# Mutating an antibody Fv against a BrnT family toxin

The target was a BrnT family toxin from the Terrabacteria group: MRYNFDWDPAKEKRNIRKHKLAFRQAATIFRDPDQISVYDEDHSENEDRWITIGIDRGGILRVVVHTFEQVDDNVCEIRIISARKATDSESNQYREKII

The starting Fv, with heavy (H:) and light (L:) chains each numbered sequentially, was: VH: EVKLVESGPELKKPGETVKISCKASGFTSTDYDNNWVKQAPGKGLKWMGWIKIATGKPTYADDFKGRFAFSLETSASTAYLQINNLKNEDTATYFCARYLTVVRALTYWGQGTTLTVSS VL: DIVMTQAPATLSVTPGDRVSLSCRASQSVNGMLYWYQQKSHESPRLLLKYGKKLESGIPSRFSGSGSGSDFTLTINSVEPEDVGMYYCQNNLNLPYTFGGGTKLEIK

Predicted structure:
């Protein structure tokens, strides 16, 4: 699967200020085979939004809000909207589903 | 073209073992989970569990813990369902199906393998 | 375990009818609800994602609505080729259970 990542540079700048996390680093959670994605029903009126929790390449559990579209059998497009470190509660949820 | 092709029909006796294969072609990544779904004659779909293509780690629904084993042969792009100590109630069609890990929609389905267990 | 309940068990209709199939989960599935069609002697086919989004290649007469724990599949004008079984599935929490199915048949 080829993952094509994109994002709004202004949103990335805000995210770096708030969370000290660049979207390029956040994108690495999609390499975590134990990532968990949940449809963001409340914010999916005009586009399909997802919340994904996964470990980035630096070993830190992240929560990433993004879009997702499979454009063919071998290509997916992901637009990252925001990203942050997981809370303790979210970390427990992640561990509970890895067993 | 992406597809899943399962092994052919099986006729078995109680107490025997069967190994059903699901050969994948056209998949270019390991971001899929291979699910198994049972459908007894005249019955609905029953989710059995899945195996993560990336790690080979299986997860079983409670009713399928014990006699059932999921495995992978990555060099042959093939997932396997093994059923040990076959019982008459194992008579069913077994589907392999794959979803992309993010969305978890069962987009790709094999044609099904019919297993008949009778004395 | 999340229990998925479908109603009615059987739906007998005339071509052209608008029909609705119900799927209820024992708890909220947060939009992780999928609909499948299975025609006689065939593999299931994905119809709808997230309770509402049509899969590519599915006719526009199919639509989905609902949220939380209550979902509806609607066929706006039933065609003879729509005969078959319809299943909903929870994919939020393990186990990823299917409903018991609704059989759609022509009178």
């Amino acid at each position: 699967m080829r993952y094509n990542f994109d994002w709004d540079p202004a949103k990335e700048k805000r995210n770096i200020r708030k969370h000290k996390l660049a979207f390029r680093q956040a994108a690495t959670i999609f390499r975590d085979p134990d990532q968990i994605s949940v449809y963001d029903e409340d914010h999916s009126e005009n586009e399909d939004r997802w919340i994904t929790i996964g470990i980035d390449r630096g070993g830190i559990l992240r929560v990433v809000v993004h879009t997702f579209e499979q454009v063919d059998d071998n290509v997916c497009e992901i637009r990252i909207i925001s990203a942050r470190k997981a809370t303790d509660s979210e970390s427990n949820q992640y561990r509970e589903k890895i067993i | 073209e992406v597809k899943l092709v399962e092994s052919g029909p099986e006729l078995k006796k109680p107490g025997e073992t069967v190994k059903i294969s699901c050969k994948a072609s056209g998949f270019t990544s390991t971001d899929y989970d291979n699910n198994w779904v049972k459908q007894a004659p005249g019955k609905g779909l029953k989710w059995m569990g899945w195996i993560k293509i990336a790690t080979g780690k299986p997860t079983y629904a409670d009713d399928f813990k014990g006699r059932f084993a999921f495995s992978l042969e990555t060099s042959a792009s093939t997932a396997y369902l093994q059923i040990n100590n076959l019982k008459n109630e194992d008579t069913a069609t077994y589907f392999c199906a794959r979803y992309l890990t993010v969305v978890r929609a069962l987009t790709y389905w094999g044609q099904g393998t019919t297993l008949t267990v009778s004395s | 375990d999340i229990v998925m309940t479908q109603a009615p068990a059987t739906l007998s209709v005339t071509p052209g009818d608008r029909v609705s199939l119900s799927c209820r989960a024992s708890q909220s599935v947060n939009g992780m609800l999928y609909w499948y069609q299975q025609k006689s002697h065939e593999s299931p086919r994905l119809l709808l994602k997230y309770g509402k989004k049509l899969e590519s290649g599915i006719p526009s007469r199919f639509s989905g609505s609902g949220s939380g724990s209550d979902f509806t599949l609607t066929i706006n004008s039933v065609e003879p080729e729509d005969v078959g079984m319809y299943y909903c599935q929870n994919n939020l929490n393990l186990p990823y259970t299917f409903g018991g199915g609704t059989k759609l048949e022509i009178k």

All structures and binding outcomes were predicted from models of the complex rather than measured.

Trial 1. L:K53Y was predicted to destabilize the complex severely relative to the starting design, which remained the reference. In CDR-L2, L:Lys53 had lain against target Asp48 and formed a salt bridge with it. The tyrosine variant could not be placed reliably on the target, perhaps because a bulky, neutral ring could not replace that charge pairing.

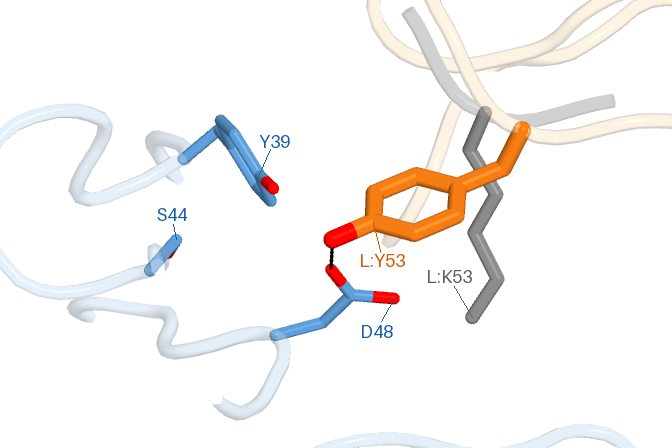
L:K53Y near target Tyr39, Ser44 and Asp48, with the old side chain gray, the new one orange and target residues blue. Dashes in these pictures mark polar contacts in a single prediction; the text goes by what most predictions agree on, which may be fewer bonds.

Trial 2. Checked computationally, L:G31E looked like a downgrade and was dropped. L:Gly31 in CDR-L1 had only grazed target Tyr39 and Glu41, whereas the glutamate pressed against Glu41, probably causing repulsion. L:Lys52 gained a salt bridge to that residue but lost its hydrogen bond to the target Ser44 backbone, and L:Lys53 lost its packing against target Asp48.

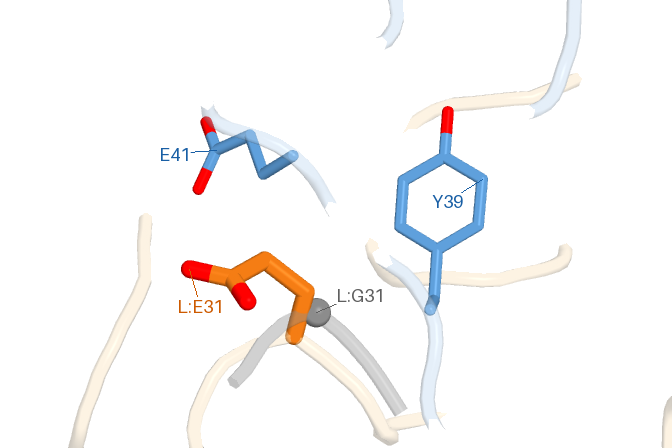
L:G31E beside target Tyr39 and Glu41.

Trial 3. The H:A105P variant was likely to bind about as well as the reference and was not kept. Neither residue made lasting target contact from this CDR-H3 position. The loop apparently tolerated the rigid proline, although H:Val102 lost contact with target Ser37.

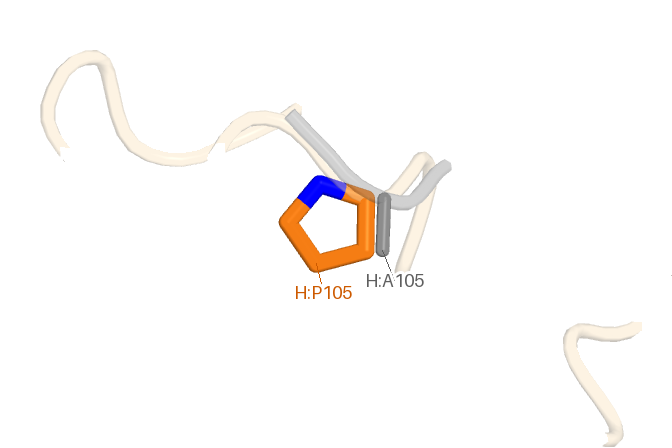
H:A105P, with no target residue close enough to draw.

Trial 4. No effect on affinity was expected from H:K57V, and the lysine stayed. Neither side chain engaged the target steadily from CDR-H2, which may explain why removing the charge mattered little. Elsewhere, L:Met32 lost contact with target Val38.

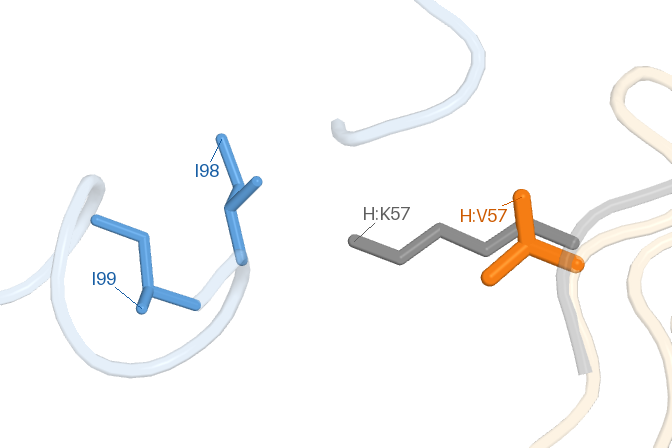
H:K57V near target Ile98 and Ile99.

Trial 5. When H:A54M was introduced, predicted binding held steady, so the reference stood. The longer CDR-H2 side chain turned a glancing contact with target Pro33 into packing, and the backbones of H:Gly26 and H:Thr28 gained hydrogen bonds to target Asn74. These additions brought no evident benefit.

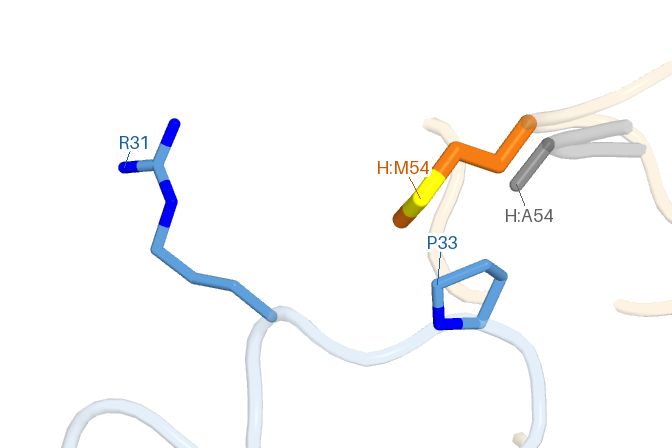
H:A54M beside target Arg31 and Pro33.

Trial 6. With H:Y108D, the modelled complex seemed far more loosely bound, and the mutation was discarded. H:Tyr108 in CDR-H3 had hydrogen-bonded to target Gln70 and Asp73 while resting against the latter. The variant had no dependable binding geometry, plausibly because aspartate lacked the ring's reach and brought a negative charge toward Asp73.

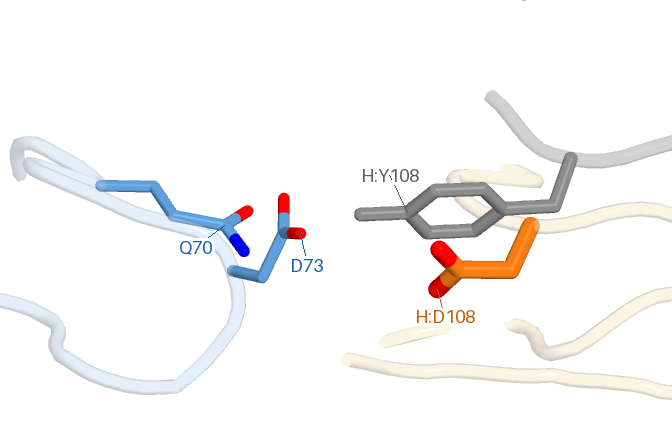
H:Y108D near target Gln70 and Asp73.

Trial 7. L:L92Y was predicted to stabilize the complex, and the variant became the reference. Both leucine and tyrosine lay against target Val38 from CDR-L3, and the broad ring may have covered this hydrophobic strand residue better. The gain came despite losing the hydrogen bond from H:Lys52 to the target Pro33 backbone and the packing of L:Lys53 against target Asp48.

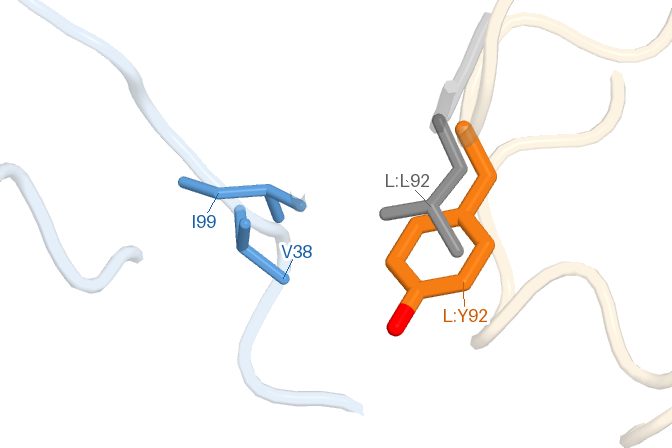
L:L92Y beside target Val38 and Ile99.

Trial 8. In silico, L:L94I looked neither better nor worse and was set aside. This CDR-L3 position made no persistent target contact with either isomer. H:Leu100 gained a contact with target Gln70, without apparent benefit.

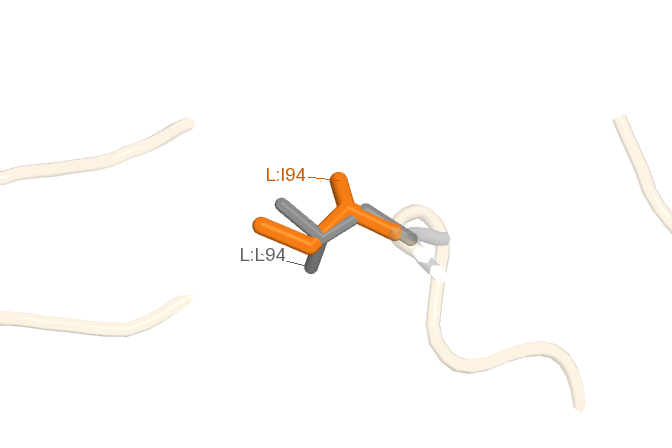
L:L94I, with no target residue within drawing range.

Trial 9. The H:R104D variant was likely to bind far less tightly than the reference and was rejected. H:Arg104 in CDR-H3 had hydrogen-bonded to the backbone of target Ser37. Arginine can donate such a bond at long reach, which a short, negative aspartate cannot. That loss may explain why no convincing bound arrangement emerged.

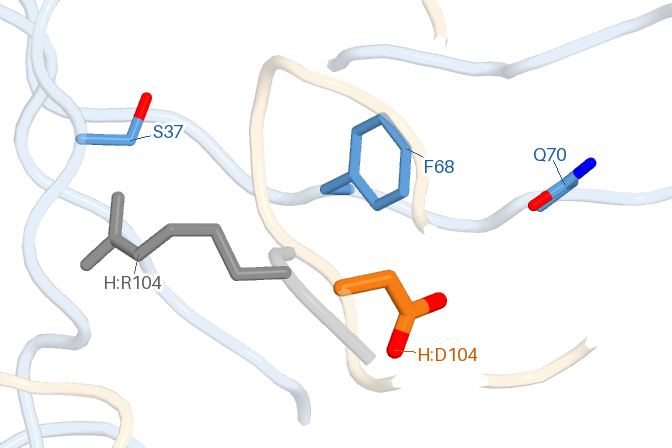
H:R104D near target Ser37, Phe68 and Gln70.

Trial 10. The predicted effect of L:N30Q on affinity was negligible, and asparagine was retained. L:Asn30 in CDR-L1 had hydrogen-bonded to the target Tyr39 backbone, whereas the longer glutamine merely brushed target Val38, Tyr39 and Glu41. H:Tyr108 also lost its packing against target Asp73. The backbone bond therefore appeared dispensable.

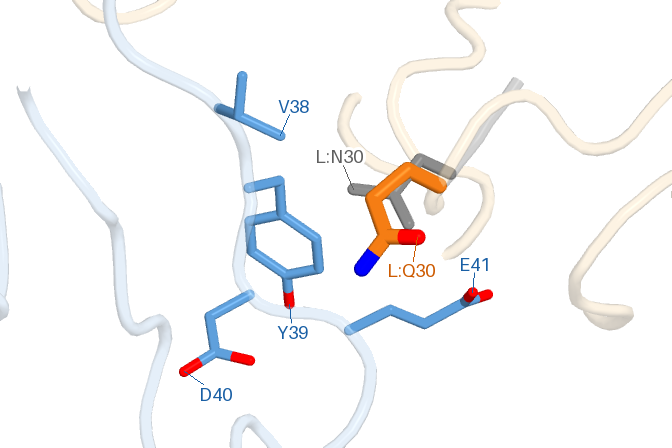
L:N30Q beside target Val38, Tyr39, Asp40 and Glu41.

Trial 11. Introducing H:Y32H left computed binding about the same, and the reference was unchanged. H:Tyr32 in CDR-H1 had rested against target Met1 and hydrogen-bonded to the target Asp73 backbone. The smaller histidine only skimmed Met1, suggesting that those contacts contributed little.

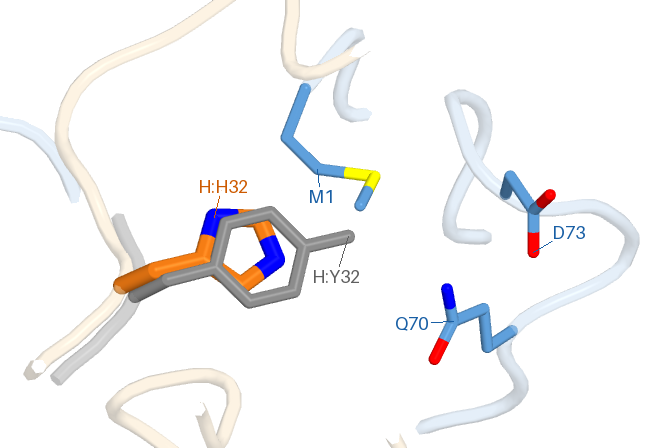
H:Y32H near target Met1, Gln70 and Asp73.

Trial 12. With H:R104G, the complex seemed much more weakly bound in the model, so arginine stayed. Glycine removed the side chain that had reached the target Ser37 backbone, and the variant's placement was uncertain. Because glycine is uncharged, the two results at this position pointed to the loss of arginine itself, beyond any repulsion from aspartate.

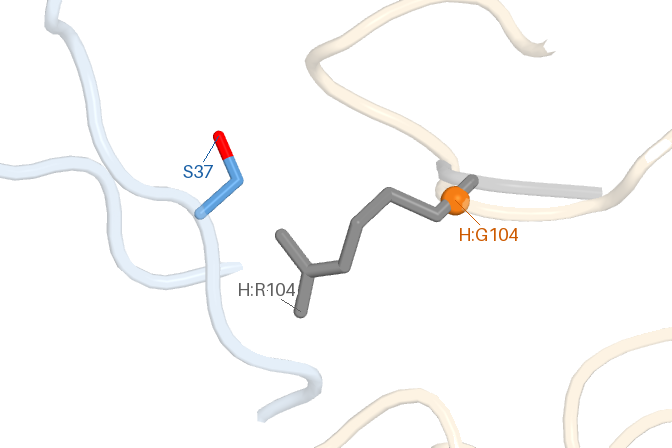
H:R104G near target Ser37.

Trial 13. H:T101N stabilized the predicted complex and joined L:L92Y in the reference. In CDR-H3, threonine had lightly touched target Gln35, and asparagine lightly touched both Gln35 and Pro33. H:Lys57 also gained a hydrogen bond to the target Ile98 backbone. An amide might suit the polar Gln35, but these small changes did not clearly explain the gain.

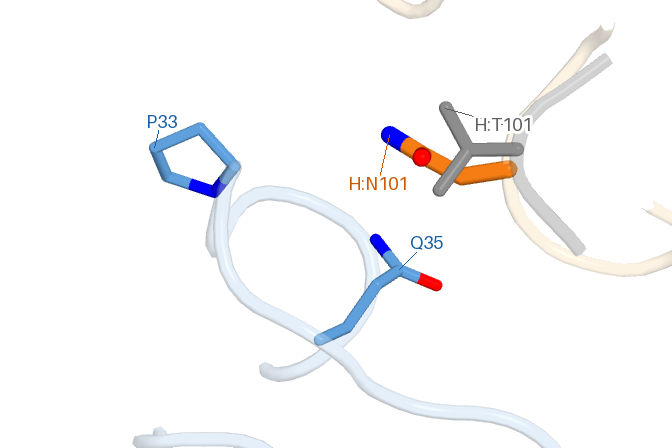
H:T101N beside target Pro33 and Gln35.

Trial 14. Checked computationally, H:D31L looked like an upgrade and was carried forward. H:Asp31 in CDR-H1 had touched and hydrogen-bonded to target Tyr3, whereas leucine settled against target Arg31 and Pro33. H:Ala54 also closed on Pro33, and L:Tyr50 gained a hydrogen bond to target Asp48. The H:Lys57 bond disappeared, as did contacts of H:Thr28 with target Asn74 and H:Leu100 with target Phe68. Nonpolar packing against the proline ring and the arginine's aliphatic stem probably outweighed these losses.

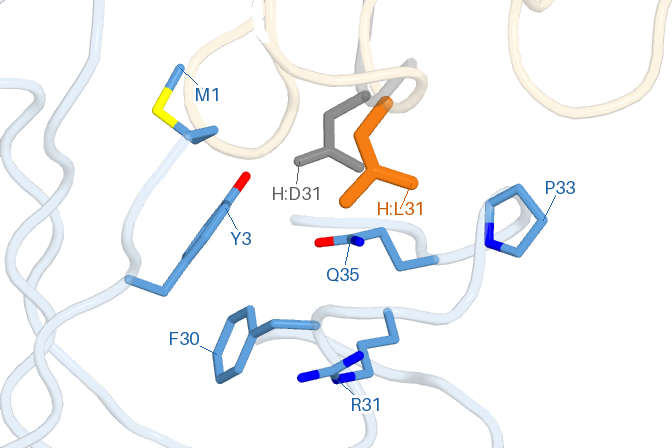
H:D31L among target Met1, Tyr3, Phe30, Arg31, Pro33 and Gln35.

Trial 15. The L:N93Y variant was expected to bind about as well as the reference and was not adopted. L:Asn93 in CDR-L3 had made only marginal contact with target Ile98 and Ile99. Tyrosine found no steady partner, so little was apparently gained or lost.

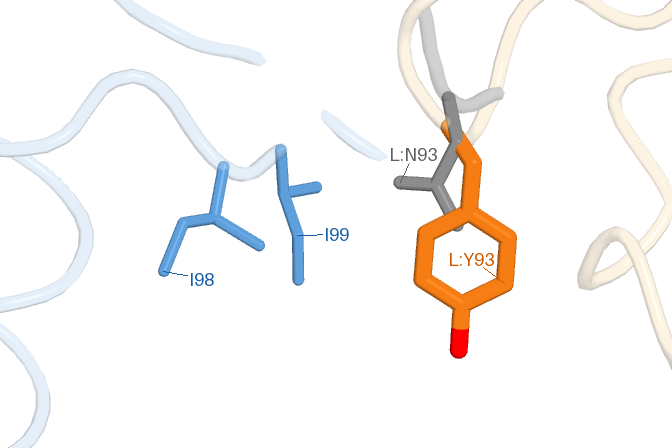
L:N93Y near target Ile98 and Ile99.

Trial 16. The predicted effect of H:A105S on affinity was detrimental, and alanine was kept. Neither residue contacted the target steadily, yet H:Val102 lost its packing against target Trp50 and His66, and H:Tyr32 lost a hydrogen bond to target Gln70. Since proline had been tolerated here, the polar hydroxyl may have disturbed a part of CDR-H3 better suited to small nonpolar residues.

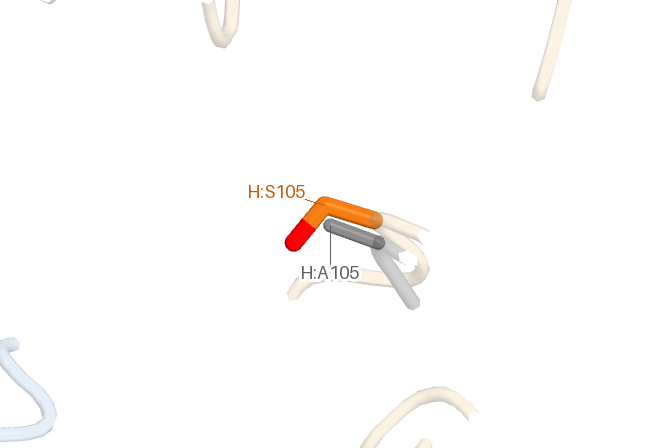
H:A105S, with no target residue near enough to show.

Trial 17. When L:L94I was introduced into the updated reference, predicted binding held steady, and leucine remained. As before, neither side chain maintained contact with the target, so moving the branch point seemed immaterial.

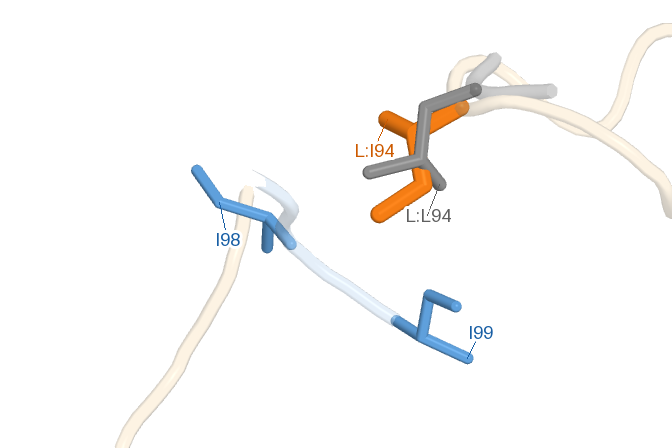
L:L94I near target Ile98 and Ile99.

The best design combined L:L92Y, H:T101N and H:D31L. It had a confidently modelled interface and was predicted to bind far better than the starting Fv.

Its sequence was: VH: EVKLVESGPELKKPGETVKISCKASGFTSTLYDNNWVKQAPGKGLKWMGWIKIATGKPTYADDFKGRFAFSLETSASTAYLQINNLKNEDTATYFCARYLNVVRALTYWGQGTTLTVSS VL: DIVMTQAPATLSVTPGDRVSLSCRASQSVNGMLYWYQQKSHESPRLLLKYGKKLESGIPSRFSGSGSGSDFTLTINSVEPEDVGMYYCQNNYNLPYTFGGGTKLEIK

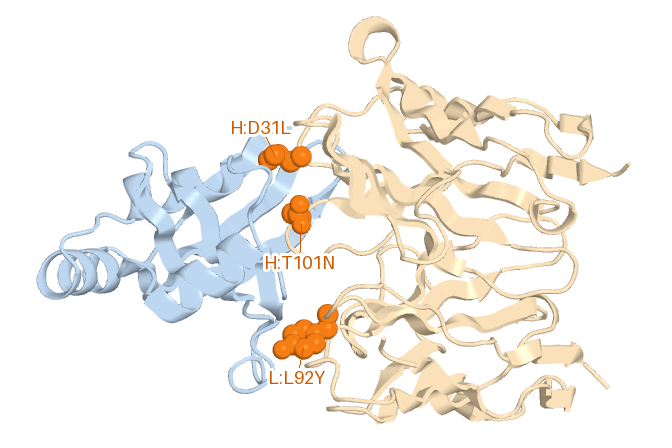
The final complex, with the target pale blue, the binder pale orange and side chains that differ from the start as orange spheres.

The predictions favored a hydrophobic center supported by specific polar contacts. H:Val102 and H:Val103 covered target Trp50 and Phe68, while L:Met32 and L:Tyr50 lay against target Tyr39 and Trp50, although these four binder residues were never varied. The most sensitive positions tested favored the long donor H:Arg104 at the target Ser37 backbone, the ring and hydroxyl of H:Tyr108 at target Asp73, and the positive L:Lys53 near target Asp48, though its salt bridge was absent from the final model.

Predicted gains came from the aromatic L:Tyr92 against target Val38, the aliphatic H:Leu31 against target Arg31 and Pro33, and the amide of H:Asn101 beside target Gln35. The models disfavored acidic side chains facing target Glu41 or Asp73, replacement of H:Arg104, and serine in place of H:Ala105. Extra contact alone, as with H:Met54, did not ensure better predicted binding.